Designing a minibinder against an AbiEi antitoxin

The target was a transcriptional regulator from Lachnospiraceae, the AbiEi antitoxin of a type IV toxin-antitoxin system, possibly represented here by a single domain.

Target sequence: MNLYYELLQYPIFSMKEVNALYSSERTARMALGKLLKENMVLKIRNGLYTCLSGENGGPVVNRFQIASVITPSSYVSHHTAFEYYGTADQVFYEVYVGSETRFHDFEFDGYTYHYVKEQMKEGIVFPEFGGGVRITDKERKFKEIFDIRYK

Starting design: MEKFYKMETSEKNVEKLKKYLFDEAMSPISDMGFIAIATGNKELLETMRQIYRIASRIRRSKDKKEIVELIKELKSKAREAEKIVEEIFQ

Here is the predicted structure of the unmutated complex.
Amino acid sequence: MNLYYELLQYPIFSMKEVNALYSSERTARMALGKLLKENMVLKIRNGLYTCLSGENGGPVVNRFQIASVITPSSYVSHHTAFEYYGTADQVFYEVYVGSETRFHDFEFDGYTYHYVKEQMKEGIVFPEFGGGVRITDKERKFKEIFDIRYK
Amino acid sequence: MEKFYKMETSEKNVEKLKKYLFDEAMSPISDMGFIAIATGNKELLETMRQIYRIASRIRRSKDKKEIVELIKELKSKAREAEKIVEEIFQ
């Protein structure tokens, strides 16, 4: 079993995925530790990791995928959703993350992840080919705004 | 947005303005961004692009004088966006 190749299947993973591959949590931590030391895996924040790609030298995960797993309810929001939908004319290095539960802002790979307190009901979608991205549903959000304005 | 527009735009008030902008005002601002996405209105899209660029510069800047000018610019662009939105929904 090659741990790195197993982990490449996930854009982002936790110790849970690594522990599932070993009979001992100590062995799993040692194996992950070796990959971290060898710069084959990067730590995003406490409990979240990604692989470095051998092809381009950067993380296999993108900022939208990271935003979608910070908390169980987190999703791409605000101007970051504007960017994801292809309407922005520049890349923003501040990533807005809507979430029902608070997390501390953090930096990874040149991007800063900002917590936004937001009560989202059922206005979140998983885009086809998004690789695990959770994002504000633009059509439902528009309908909610329209209904508030025009009742 | 009403409270944000009424807050004095000055160096002494800059930290309160930044906090209010990012904690509170960015939500209704982003609503206008979603109106732009859904309608495809080119004027609103361009205005929202400018708003988000200004907001990013405000967050990254450490120069109070620069932040004051950027907030003035942001308020002006946000009012421009609101006017376009009103025209869309009339």

The 90-residue binder sat against the target mainly through helices 2 and 3. On helix 2, F34 and I37 packed around target K138, and D31 formed a salt bridge with target K141. Helix 3 ran past target F82 and the loop containing T87, D89 and F92. From helix 4, binder F89 reached target F142, F146 and Y150.

All structures and binding outcomes here were computed predictions, and none was measured experimentally. Each trial mutated the baseline, meaning the best design so far. Residues belong to the binder unless identified as the target's.

1. R49T replaced a helix 3 arginine that lay against target F82 and D89 and hydrogen-bonded to the backbone of target T87. Predicted binding was far weaker, and the binder could not be placed reliably. Threonine was probably too short to reach that backbone.

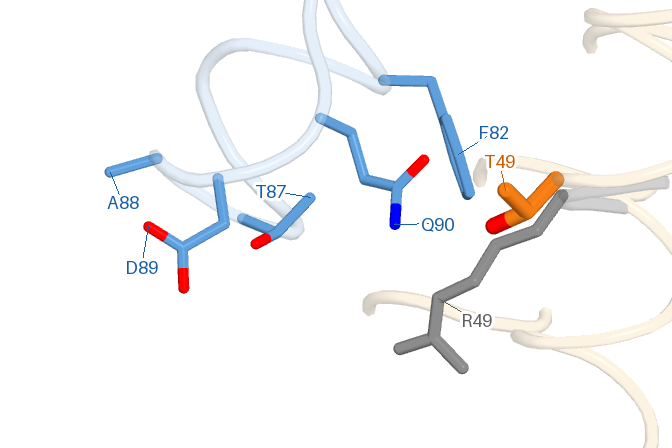
R49T, with the old side chain in gray, the new one in orange, and target residues including F82, T87 and D89 in blue. Throughout, dashed lines are the polar contacts of just the one model drawn; the text counts only contacts that most of the models share.

2. G33L+R59I changed a helix 2 glycine that grazed target F82 and a helix 3 arginine that touched target E94 and hydrogen-bonded to target H114. The predicted effect was strongly negative. No dependable binding mode emerged, perhaps because leucine crowded target F82 or because isoleucine could not replace the polar contacts.

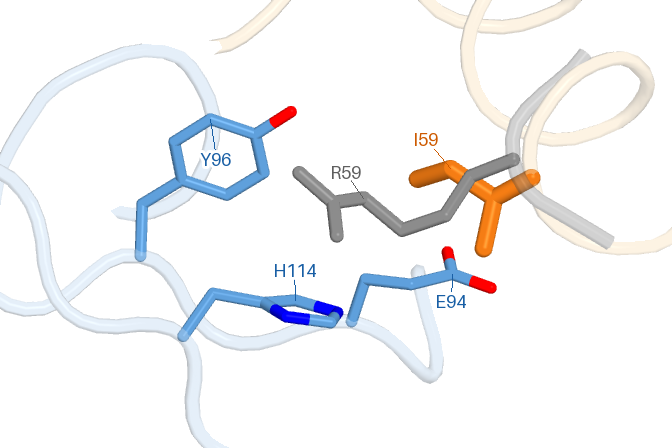
R59I near target E94, Y96 and H114, with the variant laid onto the earlier design's pose.

3. In I37F+L45T+E46K, the original I37 rested on target F82, Y85, T87 and K138. On helix 3, L45 also met target F82 and T87, while E46 sat near the similarly charged target D89. The variant was expected to be a much weaker binder, and its placement was uncertain. Disturbed packing may have outweighed any benefit of reversing the charge.

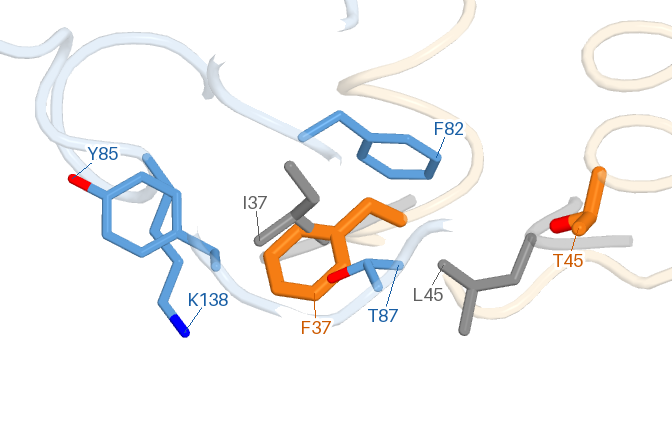
I37F and L45T beside target F82, Y85, T87 and K138.

4. F34L+L45A shortened both F34, which contacted target A81, T136, K138 and K141, and L45, which lay on target F82 and T87. Predicted binding was weaker, with no trustworthy arrangement of the complex. Lost nonpolar surface was a plausible cause, though neither mutation was tested alone.

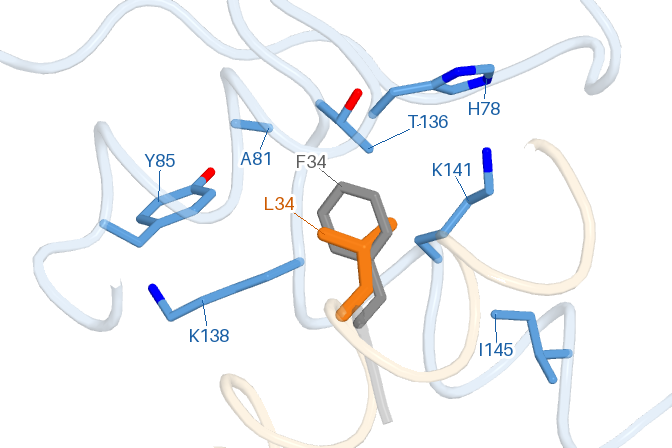
F34L among target A81, T136, K138 and K141.

5. I37P put proline into helix 2, where isoleucine had packed against target F82, Y85, T87 and K138. This was expected to hurt greatly, and no clear binding geometry remained. Proline lacks the backbone hydrogen that helical hydrogen bonding needs, so it may have distorted the helix as well as the packing.

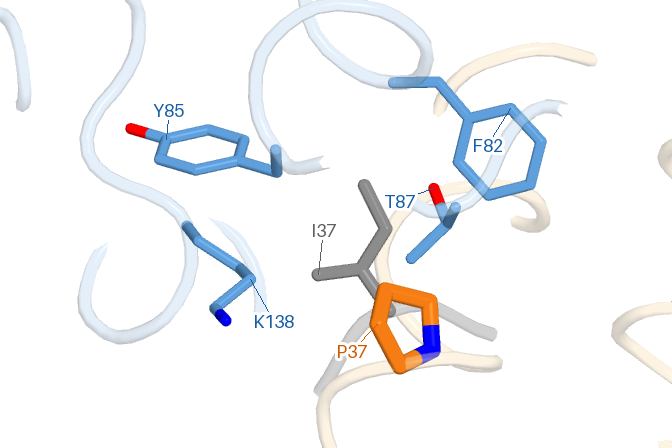
I37P facing target F82, Y85, T87 and K138.

6. M26Y replaced a helix 2 methionine that only brushed target H78 and Y96. Predicted binding became far stronger, making this the new baseline. Tyrosine packed on both residues and hydrogen-bonded to target H79. Elsewhere, S27 gained a hydrogen bond to target H78, and R59 left target H114. The rigid ring probably filled underused space while positioning its hydroxyl near a polar partner.

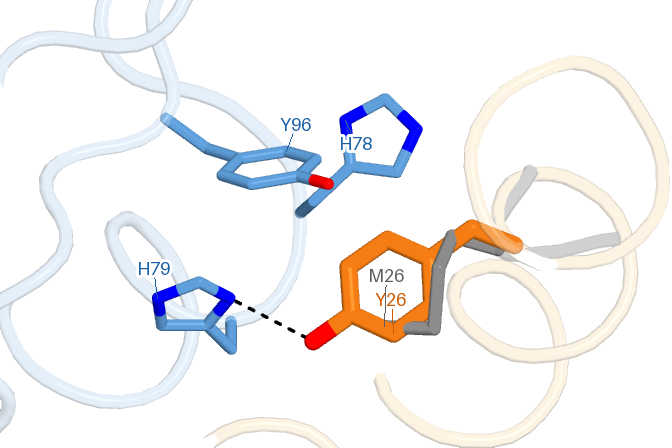
M26Y with target H78, H79 and Y96.

7. S27Y+R53K altered S27, which hydrogen-bonded to target H78 and touched target Q119, and R53 on helix 3, which rested on target Q90. Predicted binding was essentially unchanged, so the baseline stayed. Y27 packed on target H78 and Q119 and hydrogen-bonded to the backbone of target K117. K53 still met target Q90, and V85 reached target Y150. Exchanging one hydrogen bond for another may have been an even trade.

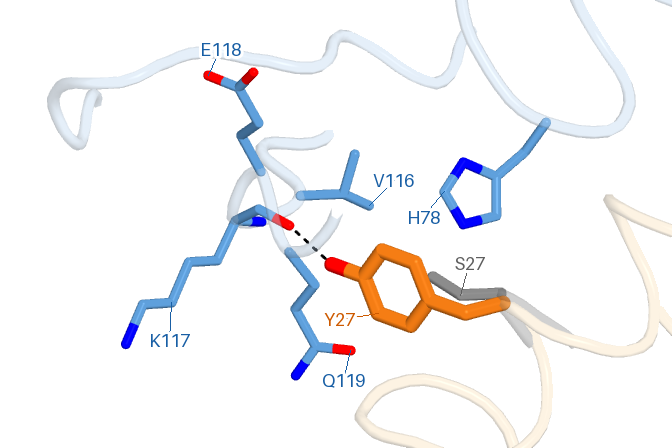
S27Y near target H78, K117 and Q119.

8. G33A+Y52F+F89V changed the glycine beside target F82, a helix 3 tyrosine on target H79, F82 and F92, and the phenylalanine spanning target F142, F146, R149 and Y150. The modelled interface deteriorated. A33 packed on target F82 and F52 kept the tyrosine's partners, but V89 touched only target Y150, without the former backbone hydrogen bond. Position 89 was therefore the likeliest cause, though it was not isolated.

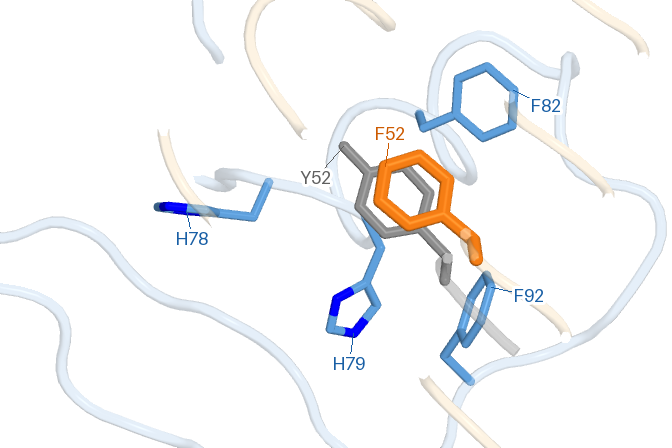
Y52F against target H79, F82 and F92.

9. A38L+Y52H+R53S mutated A38, on helix 2 against target F142, along with Y52 on target H79, F82 and F92, and R53 on target Q90. The combination was expected to hurt badly. Without a reliable complex the reason remained unclear, although leucine might have been too bulky or histidine too polar.

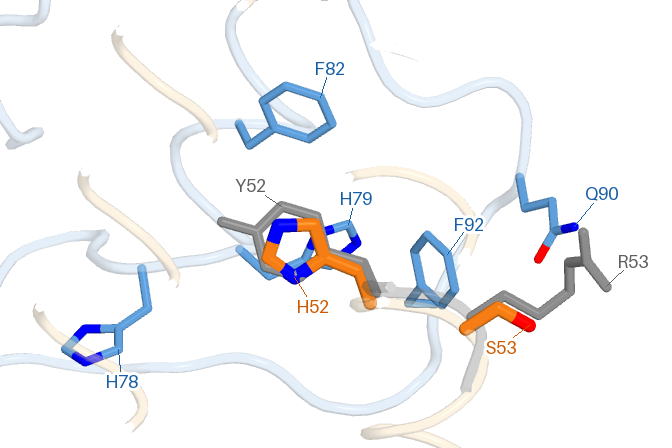
Y52H and R53S near target H79, F82, Q90 and F92.

10. Y52M exchanged the ring lying on target H79, F82 and F92 for a flexible chain. Predicted binding was much weaker. Methionine kept those neighbors, but T39 lost target F142 and R49 lost target F82, while R53 gained target F92 and R59 regained target H114. A flat ring may have seated the binder better on this aromatic patch.

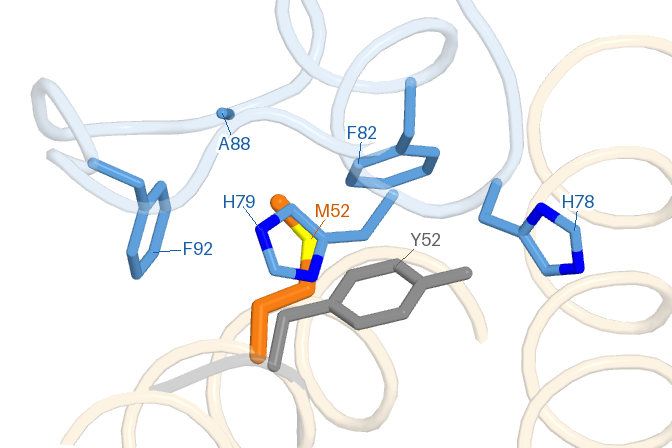
Y52M among target H79, F82 and F92.

11. S27Y+G33A+F34Y enlarged three helix 2 residues: S27 by target H78 and Q119, G33 by target F82, and F34 on target A81, T136, K138 and K141. The predicted effect was positive, and all three entered the baseline. Y27 again bonded to the backbone of target K117, A33 packed on target F82, and Y34 added target Y85. On helix 3, S56 hydrogen-bonded to target Q90 and E46 moved away from target D89, while R59 lost a hydrogen bond to target Y96. Fuller packing probably contributed, but no single mutation could take the credit.

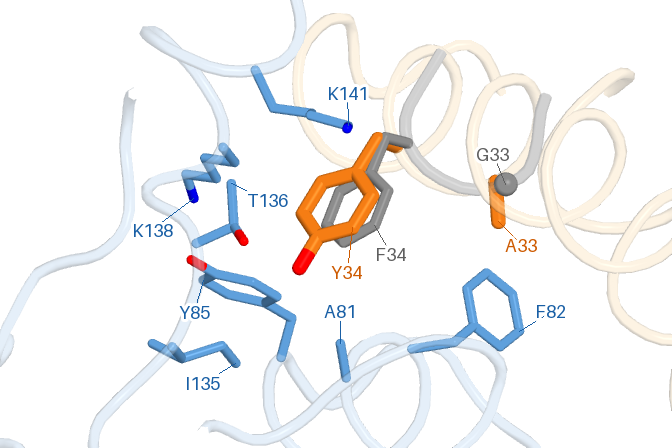
F34Y and G33A with target F82, Y85, T136, K138 and K141.

12. R53V+E86K replaced R53, by now in a salt bridge with target D89, and E86 on helix 4, which skimmed target Y150. The result was expected to be a weaker binder. V53 hardly reached target D89 or Q90, and K86 found no lasting partner. Losing the salt bridge seemed the simplest explanation, although E86K could also have mattered.

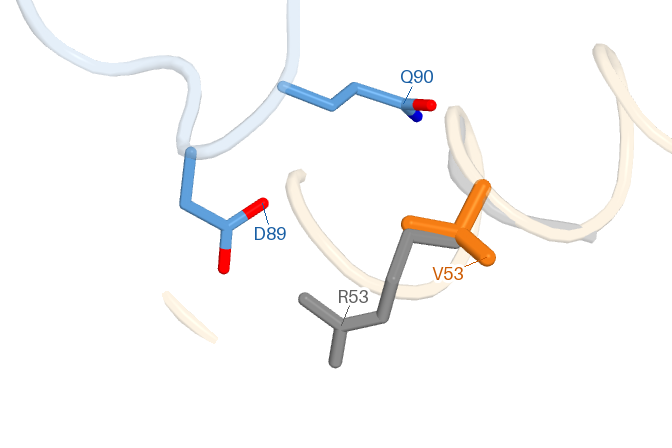
R53V beside target D89 and Q90.

13. R53K alone substituted lysine for the arginine paired with target D89. The predicted effect was about neutral, and the baseline kept arginine. Lysine preserved the salt bridge, suggesting that either positive side chain could serve. S56 lost its hydrogen bond to target Q90 at little apparent cost.

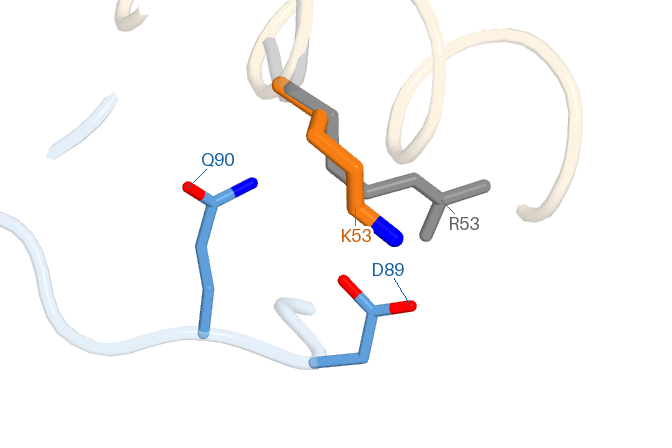
R53K next to target D89 and Q90.

14. F22M+L45I changed F22, on helix 2 at the edge of target Y96, and L45, which lay on target F82 and T87. The modelled interface improved, and both mutations were carried forward. M22 still only grazed target Y96, and I45 kept just target T87. S56 gained packing on target F92 and F89 on target R149, but Y27 lost target K117 and Q119, and E46 again approached target D89. These mixed changes did not clearly explain the gain.

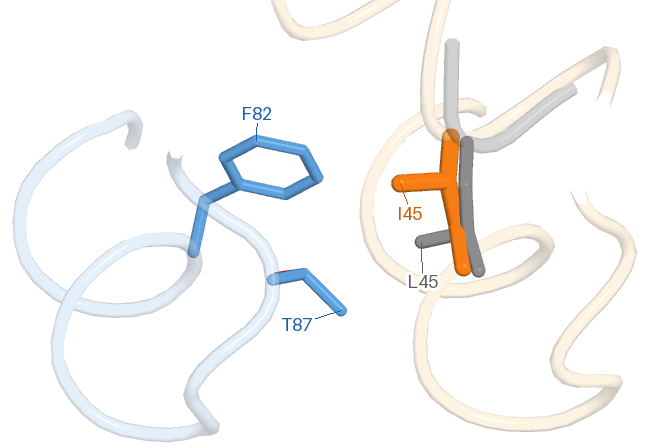
L45I by target F82 and T87.

15. R49S shortened the arginine that packed on target F82 and D89 and bonded to the backbone of target T87. The modelled interface deteriorated sharply. Serine made only glancing contact with target F82, A88 and Q90, although Y27 recovered target K117 and Q119. As with threonine, a short side chain apparently could not hold the target's loop.

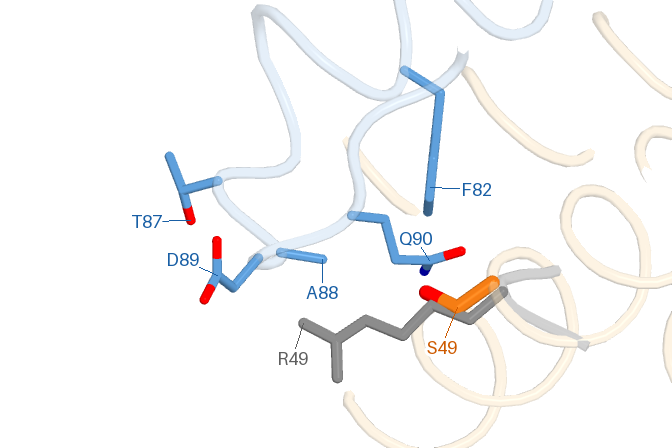
R49S near target F82, T87, A88, D89 and Q90.

16. Y27W enlarged the ring resting on target H78. Predicted binding stayed about level, and tyrosine was retained. Tryptophan touched target V116 and Q119 as well as H78, suggesting that extra contact here was worth little.

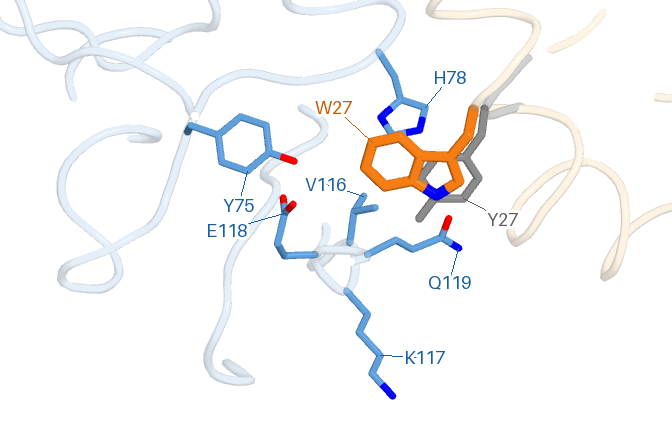
Y27W with target H78, V116 and Q119.

The best design came from trial 14 and carried F22M+M26Y+S27Y+G33A+F34Y+L45I. Its interface was modelled with confidence, and its predicted binding was far stronger than the starting design's.

Final design: MEKFYKMETSEKNVEKLKKYLMDEAYYPISDMAYIAIATGNKELIETMRQIYRIASRIRRSKDKKEIVELIKELKSKAREAEKIVEEIFQ

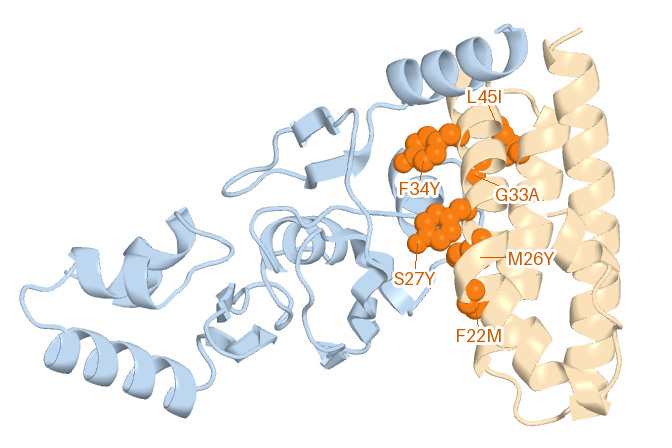
The whole final complex, with the target in pale blue, the binder in pale orange, and side chains that differ from the start as orange spheres.

For this target, the predictions most clearly favored tyrosine at 26 against target H78, H79 and Y96, arginine at 49 reaching the backbone of target T87, and a tyrosine-like ring at 52 on target H79, F82 and F92. Position 53 accepted either arginine or lysine opposite target D89, and position 27 tolerated different aromatic rings.

Less certainly, because these mutations came in groups, the predictions favored small residues at 33 and 38, aromatic ones at 34 and 89, and a branched hydrophobic residue at 45. They also supported keeping isoleucine at 37. The clearest changes to avoid were proline at 37, a short side chain at 49 and methionine at 52.